Interviewer: What surface does the binder cover? The target is a VacJ-like protein from Neisseriaceae, possibly one domain of it: MYFVDRTAVVLKPTARFLEWLKSTDENMPDLTIEQLRANCSVFLVPQFDEPEAVVSYFDERYRQIFEAELAGWDIDKDKWPQDMGLKAFWEFFDIEIHDIVLNMEEAELNITPVFDNMM

The starting binder is this nanobody: QVQLQESGGGLVQAGGSLRLSCATSTHLSDLNAMAWFRQAPGKEREFVAVLNLLIGKTDYANSVKNRFTISRDNAKNTVYLQMNSLKPEDTAVYYCAASNRPRFLFLESAYGNWGQGTQVTVSS

Here is the predicted structure of the unmutated complex.
């Protein structure tokens, strides 16, 4: 069991996100917020002394994160929200911060770029 | 586990059309997604199209958008790839894949079940 030098941040979609997702397809099933939150993205970020620094970390990188989350559901950029500003980002998502991350495995993580596979 | 069988590959002239089929051993309602990937010689396997069966959405790689259409027939537990306006650069082995993951369905790593592939050759 190994201590990880990262903070885990769960990015939780809101009702505003669900509203957007339903707008991308007229034939969308009656999806609930609970179903949407059943498998949230977890971001490994640097460890910070205060939770406000985690918010600032996301503020500085929000566009990339916003685009990754939207692409995870619909890669057609024509379907993405017209307003993708910082205020919109925080209307679409809440965060949940977990400072203790423990790795049970000896093997190194395998990693793959998210955006290189979109082409 | 889920068994996938592709069919419908072949030789076609540029500008032509072809329809690929992928039959599954299970009901489509038991899956979250069905997708097509392709691999040209000397290249990495790349995403082509996906049908998210959970929410009913389709997505396409930019290189095939508006030329290829993914669809399904629930009664036959089969997914199709209609390929129109084919180009020589569409020449590849086409693979069908199935996943129970809800998101990032353009990633190869999202898929645990693969067919053996069918060759599509587009001549100029």
């Amino acid at each position: 069991m190994y201590f990880v030098d990262r903070t885990a941040v769960v990015l939780k979609p809101t009702a505003r996100f669900l509203e957007w997702l339903k707008s991308t397809d007229e034939n969308m099933p009656d999806l609930t917020i609970e179903q949407l939150r059943a498998n949230c993205s977890v971001f490994l970020v640097p460890q910070f002394d205060e939770p406000e620094a985690v918010v600032s970390y996301f503020d500085e990188r929000y566009r990339q994160i916003f685009e990754a989350e939207l692409a995870g559901w619909d890669i057609d950029k024509d379907k993405w929200p017209q307003d993708m500003g910082l205020k919109a980002f925080w209307e679409f998502f809440d965060i949940e911060i977990h400072d203790i991350v423990l790795n049970m495995e000896e093997a190194e993580l395998n990693i793959t770029p998210v955006f290189d596979n979109m082409m | 586990q889920v068994q996938l069988q592709e069919s419908g590959g072949g030789l076609v002239q540029a500008g032509g059309s072809l329809r690929l089929s992928c039959a599954t051993s299970t009901h489509l309602s038991d899956l979250n997604a069905m997708a097509w990937f392709r691999q040209a010689p000397g290249k990495e396997r790349e995403f082509v199209a996906v049908l998210n069966l959970l929410i009913g959405k389709t997505d396409y790689a930019n290189s095939v958008k508006n030329r290829f259409t993914i669809s399904r027939d629930n009664a036959k537990n089969t997914v199709y790839l209609q390929m129109n306006s084919l180009k020589p650069e569409d020449t590849a082995v086409y693979y069908c894949a199935a996943s129970n993951r809800p998101r990032f369905l353009f990633l190869e790593s999202a898929y645990g079940n693969w067919g053996q592939g069918t060759q599509v050759t587009v001549s100029s």

Designer: It covers a patch of helices and loops. The binder's CDR3 lies along the target's Ala68 to Ile75 stretch, flanked by Asn39 and Ser41 and by Val114 to Met118. CDR2 meets the target's Met28, Trp73 and Asp74. Numbering is sequential along each chain, rather than by an antibody scheme. Every structure and outcome here is computed, and none is measured. Each mutant is compared with the baseline, the best design so far.

Interviewer: What happens with Leu54Thr, Arg103Pro and Phe104Leu together?

Designer: The mutant is predicted to bind far worse, and cannot be placed reliably on the target. In the baseline, CDR3's Arg103 hydrogen-bonds to the target's Asn39 backbone and Ser41 and forms a salt bridge with Glu69. Phe104 rests against Ala68, Gly72 and Val114, while CDR2's Leu54 only grazes Pro29. The CDR3 edits are likelier culprits, but none is isolated.

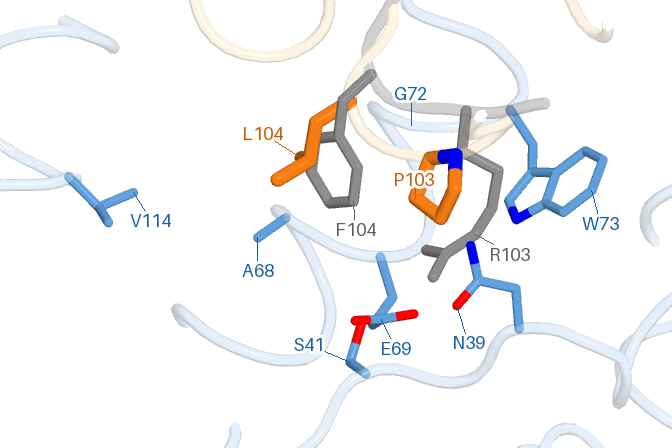
Phe104Leu and Arg103Pro near the target's Ser41, Glu69 and Gly72, with old side chains gray, new ones orange and target residues blue. Dashes in these pictures mark polar contacts in a single prediction; only those that persist from model to model count as bonds in the text.

Interviewer: And Ile55Leu, Phe104Tyr and Ser109Ala?

Designer: This mutant scores above the baseline and replaces it. Tyr104 keeps the phenylalanine's contacts, including a backbone hydrogen bond with the target's Gly72, and adds hydrogen bonds to Glu69 and the Ala68 backbone. CDR2's Leu55 keeps Met28, Pro29 and Trp73 but loses Leu31. CDR3's Ala109 brushes Thr112, where serine had no lasting contact, and Phe106 gains Ala71. The tyrosine hydroxyl is a plausible cause, though the edits share the credit.

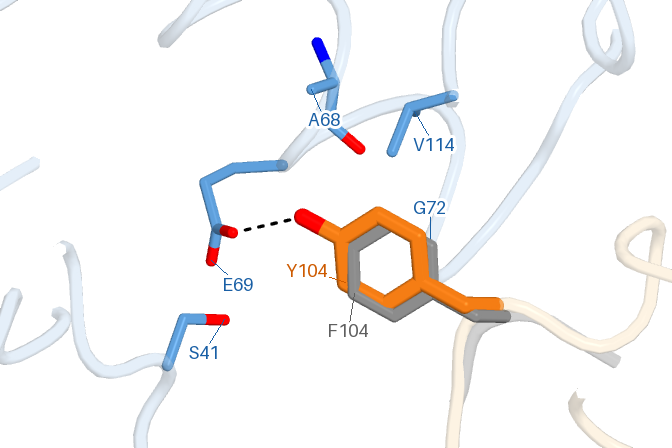
Phe104Tyr beside the target's Ala68, Glu69, Gly72 and Val114.

Interviewer: What about Tyr104Gly?

Designer: Predicted binding is much weaker, with no dependable model of the complex. Glycine removes both the ring lying against the target's Ala68, Gly72 and Val114 and the hydroxyl. It also makes the loop more flexible. I infer that this side chain anchors CDR3.

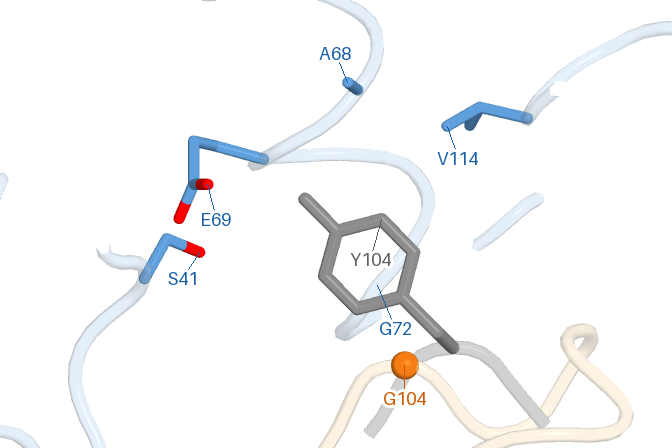
Tyr104Gly with the target's Ala68, Glu69, Gly72 and Val114.

Interviewer: How does Arg103Glu fare?

Designer: It is a far poorer predicted binder. Glutamate hydrogen-bonds to the target's Ser41 and Trp73, but the Asn39 bond goes, and the salt bridge with Glu69 becomes a meeting of negative charges. That repulsion probably matters. Farther off, the binder's Asp59 loses its hydrogen bond to the Ile75 backbone.

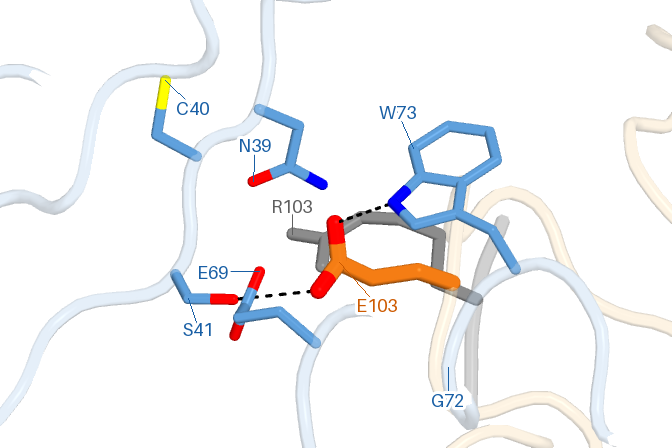
Arg103Glu near the target's Asn39, Ser41, Glu69 and Trp73.

Interviewer: What does Phe106Tyr do?

Designer: It scores about level with the baseline, which stays. In CDR3, Phe106 nestles among the target's Ala71, Ile75, Val114, Asn117 and Met118. Tyrosine keeps Ala71 and Ile75 and trades the remaining packing for a hydrogen bond to the Val114 backbone. The exchange seems roughly even.

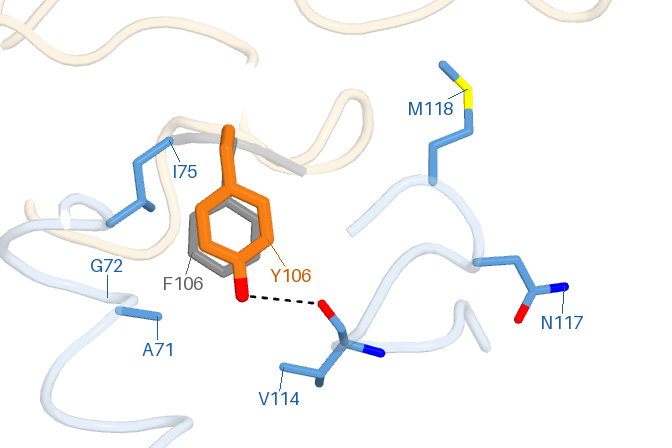
Phe106Tyr among the target's Ala71, Ile75, Val114, Asn117 and Met118.

Interviewer: And Arg103Val?

Designer: That is predicted to bind worse. Valine still touches the target's Gly72 and Trp73, but cannot make arginine's polar links to Asn39, Ser41 and Glu69. The binder's Tyr104 also loses Val114, and Asp59 its bond to Ile75, although Pro102 gains Trp73. A branched, nonpolar side chain may sit awkwardly in this polar spot.

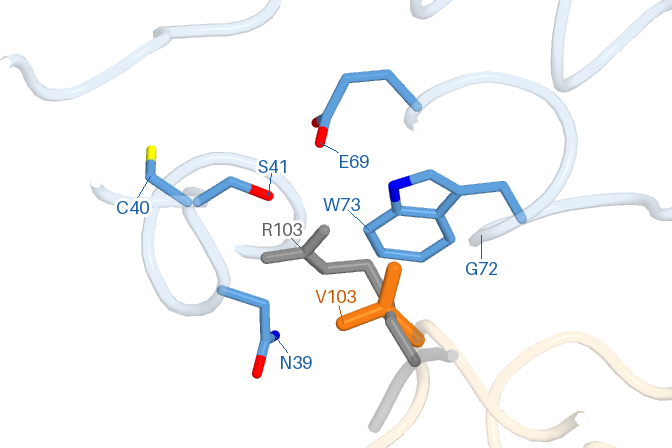
Arg103Val near the target's Ser41, Glu69, Gly72 and Trp73.

Interviewer: What comes of Gly56Asn, Arg103Leu and Phe106Asn?

Designer: The mutant is far inferior by the score. Leu103 lacks arginine's polar links, and the small, polar Asn106 merely skims the target's Met118 where the ring had a broad footing. CDR2's Asn56 meets Pro29, whereas glycine grazed Asp25. The binder shifts, bringing its Leu54 against Leu31, Gln35 and Trp73 and breaking Lys57's hydrogen bond to Thr24. The blame cannot be divided.

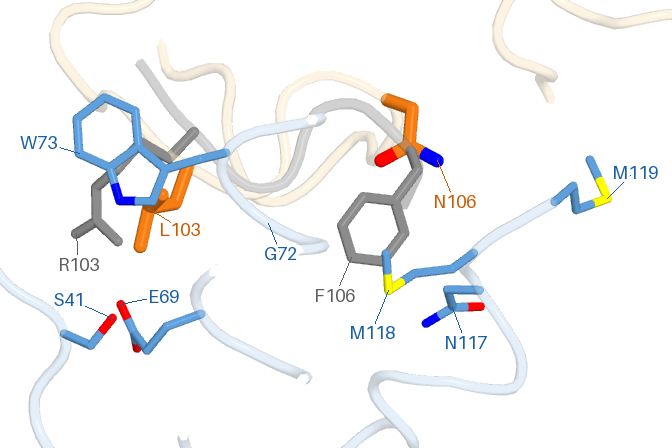
Arg103Leu and Phe106Asn with the target's Glu69, Trp73, Asn117 and Met118.

Interviewer: How about Leu54Phe, Asp59Ser and Leu107Pro?

Designer: Predicted binding is weaker. CDR2's Asp59 sits near the target's like-charged Asp74, but also contacts Ile75 and hydrogen-bonds to its backbone. Serine bonds to Asp74 instead and gives up Ile75. CDR3's Pro107 hardly reaches Val114, where leucine lay against both Val114 and Asn117, and Phe54 just brushes Gln35. Any relief of repulsion, plus a new salt bridge from the binder's Lys65 to Asp78, apparently fails to offset the losses.

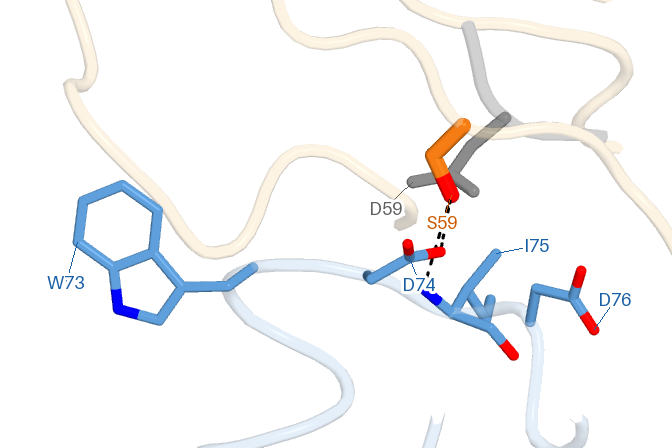
Asp59Ser beside the target's Asp74 and Ile75.

Interviewer: What happens with Arg103Ser?

Designer: Predicted binding is essentially unchanged, so arginine stays. Serine keeps contact with the target's Gly72 and Trp73 but loses the links to Asn39, Ser41 and Glu69, and the binder's Tyr104 loses its bond to Ala68. So the salt bridge looks dispensable, and its loss cannot alone explain valine's result. Perhaps a small polar residue fits more easily, but the contacts don't settle it.

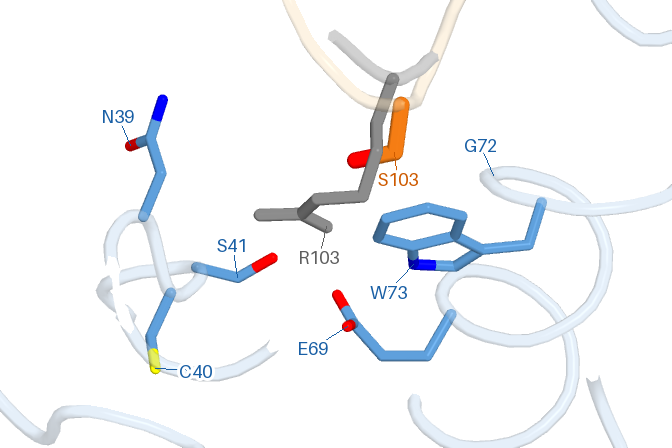
Arg103Ser near the target's Ser41, Glu69, Gly72 and Trp73.

Interviewer: And Phe106Ile?

Designer: It scores far below the baseline. Isoleucine retains the target's Ile75 and Met118 but loses Ala71, Val114 and Asn117. The binder's framework Phe47 and its Asp59 also lose interactions with Ile75. Since tyrosine is tolerated, this site probably wants a flat aromatic ring, and being hydrophobic is not enough.

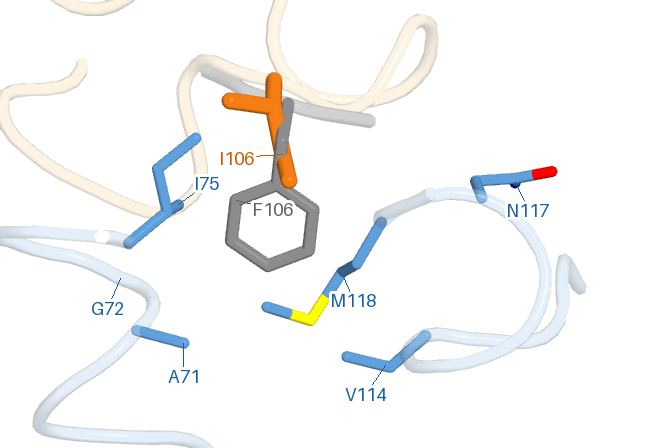
Phe106Ile among the target's Ala71, Ile75, Val114 and Met118.

Interviewer: What about Leu55Ile, Tyr104Phe and Phe106Leu?

Designer: This is a poorer predicted binder. Ile55 exchanges the target's Pro29 for Leu31, Phe104 gives up the hydrogen bonds to Glu69 and Ala68, and Leu106 holds only Ile75. The binder's Lys57 and Asp59 lose their bonds to Thr24 and Ile75. Two edits restore starting residues, so the decline cannot be assigned to Leu106 alone.

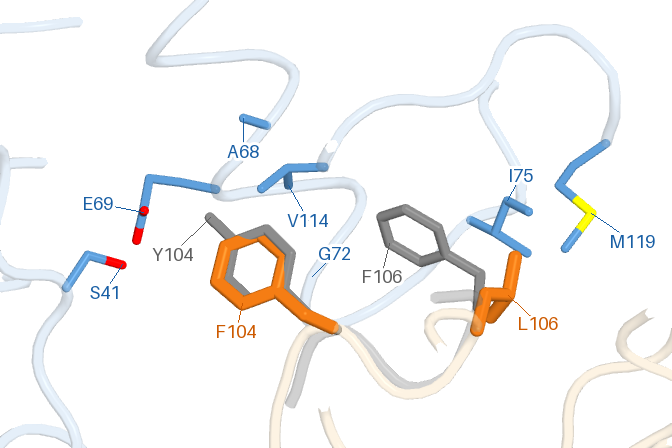
Tyr104Phe and Phe106Leu with the target's Ala68, Glu69, Ile75 and Val114.

Interviewer: How do Lys57Arg, Arg103Leu and Phe106Leu fare together?

Designer: The mutant is predicted to bind much worse. CDR2's Lys57 hydrogen-bonds to the target's Thr24, lies against Asp25 and Met28, and forms a salt bridge with Asp74. Arginine, despite the same charge, makes just a hydrogen bond to the Asp74 backbone. Leu103 loses the polar links, Leu106 leaves the ring's site for Asp74, and the binder sits differently. Any of these could contribute.

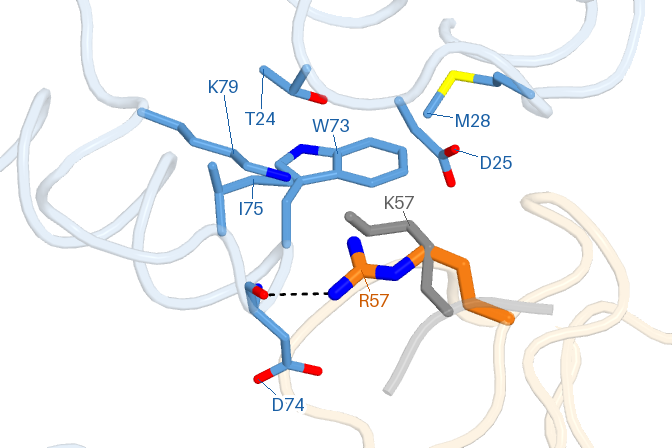
Lys57Arg near the target's Thr24, Asp25, Met28 and Asp74.

Interviewer: And Asp59Glu, Tyr104Val and Phe106Ile?

Designer: Predicted binding is far weaker, and the binder's placement is too uncertain to read new contacts. Both CDR3 rings give way to branched aliphatic side chains, and the acid beside the target's Asp74 and Ile75 grows longer. Phe106Ile is very costly by itself, so this says little about the other edits.

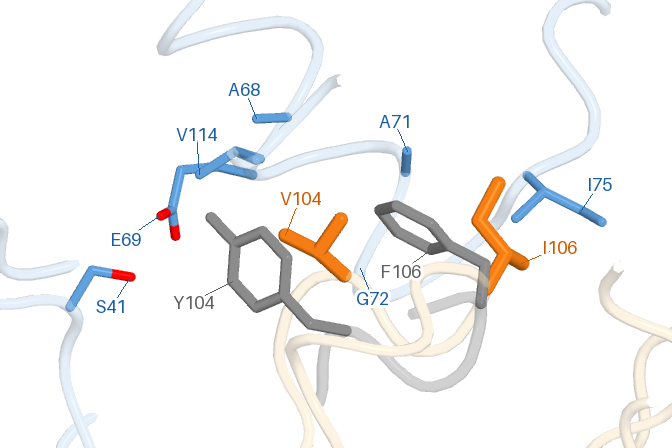
Tyr104Val and Phe106Ile with the target's Ala68, Ala71, Ile75 and Val114.

Interviewer: What does Leu107Met do?

Designer: It scores about the same, and leucine stays. Methionine keeps the target's Val114 and lets go of Asn117. That contact seems to matter little, and either hydrophobic side chain appears to serve.

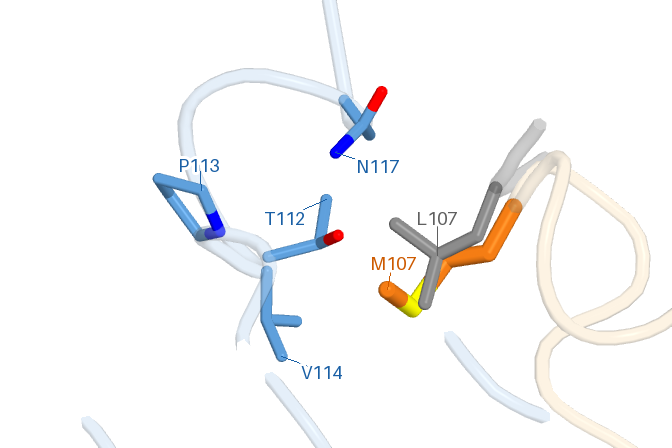
Leu107Met near the target's Val114 and Asn117.

Interviewer: What about Arg103Lys?

Designer: It is superior by the score and becomes the baseline. Lysine preserves the hydrogen bonds to the target's Asn39 and Ser41, the Glu69 salt bridge, and contact with Gly72 and Trp73. The binder's Leu55 loses Pro29. The contacts don't explain the gain, though lysine's more compact charged tip may fit this spot better.

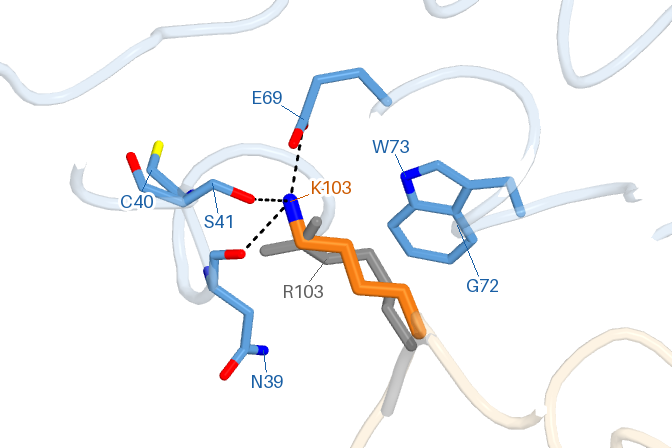
Arg103Lys near the target's Asn39, Ser41, Glu69 and Trp73.

Interviewer: And Leu55Ile, Asp59Pro and Lys103Arg?

Designer: The mutant scores below the baseline. Ile55 loses the target's Leu31, Pro59 keeps Asp74 but loses Ile75 and its backbone hydrogen bond, and Arg103 keeps the polar links but loses Gly72. Returning to arginine undoes a predicted gain, so proline's own cost is unclear.

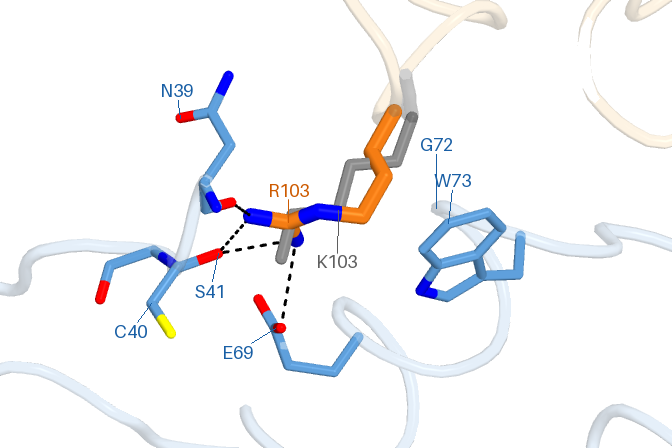
Lys103Arg near the target's Asn39, Ser41, Glu69 and Gly72.

Interviewer: What happens with Tyr104Pro?

Designer: It is a much poorer predicted binder, with no trustworthy placement. Proline removes the ring and hydroxyl that engage the target's Ala68, Glu69 and Val114. It also restricts the loop and lacks a backbone NH, which could disrupt the backbone hydrogen bond with Gly72.

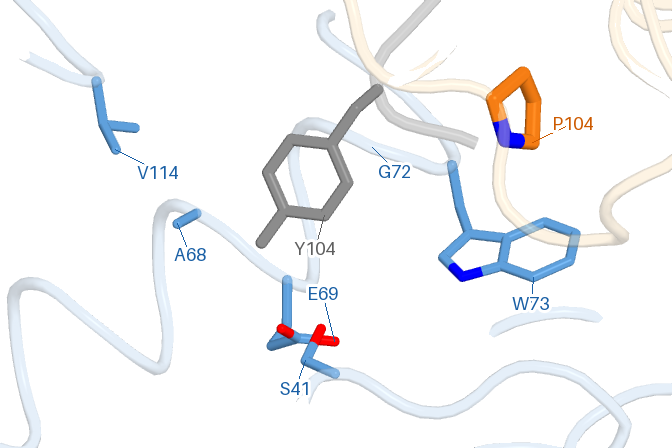
Tyr104Pro with the target's Ala68, Glu69, Gly72 and Val114.

Interviewer: Which design comes out best overall?

Designer: The one carrying Ile55Leu, Arg103Lys, Phe104Tyr and Ser109Ala. It is predicted to bind far better than the start, with a confidently modelled interface. Its sequence is: QVQLQESGGGLVQAGGSLRLSCATSTHLSDLNAMAWFRQAPGKEREFVAVLNLLLGKTDYANSVKNRFTISRDNAKNTVYLQMNSLKPEDTAVYYCAASNRPKYLFLEAAYGNWGQGTQVTVSS

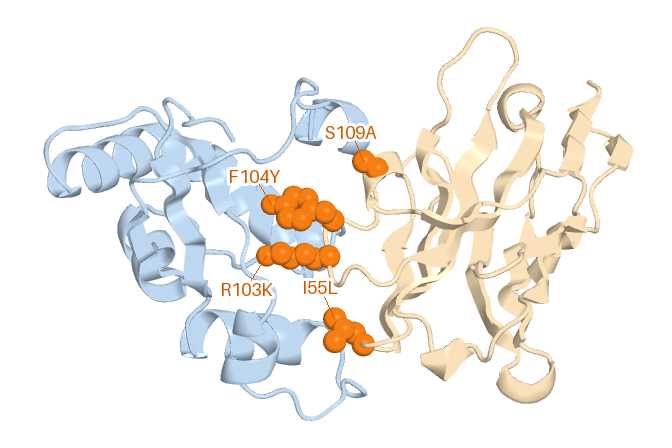
The whole final complex, with the target pale blue, the binder pale orange and side chains that differ from the start as orange spheres.

Interviewer: So what does this target want from a binder?

Designer: The predictions favor two aromatic anchors in CDR3. At binder position 104, tyrosine lies against the target's Ala68, Gly72 and Val114 and hydrogen-bonds to Glu69, though its advantage over phenylalanine is not isolated. At 106, phenylalanine or tyrosine suits the site by Ala71 and Ile75. At 103, facing Glu69, lysine does best, with arginine and serine behind it. Position 107 accepts leucine or methionine.

In CDR2, the best design has hydrophobic Leu55 against the target's Met28 and Trp73, Lys57 paired with Asp74, and Asp59 bonded to the Ile75 backbone. That evidence is softer, because those positions change only in combinations.

The predictions argue against glutamate or valine at 103, glycine or proline at 104, and isoleucine at 106. Every mutant that gives up either aromatic ring is predicted to bind worse.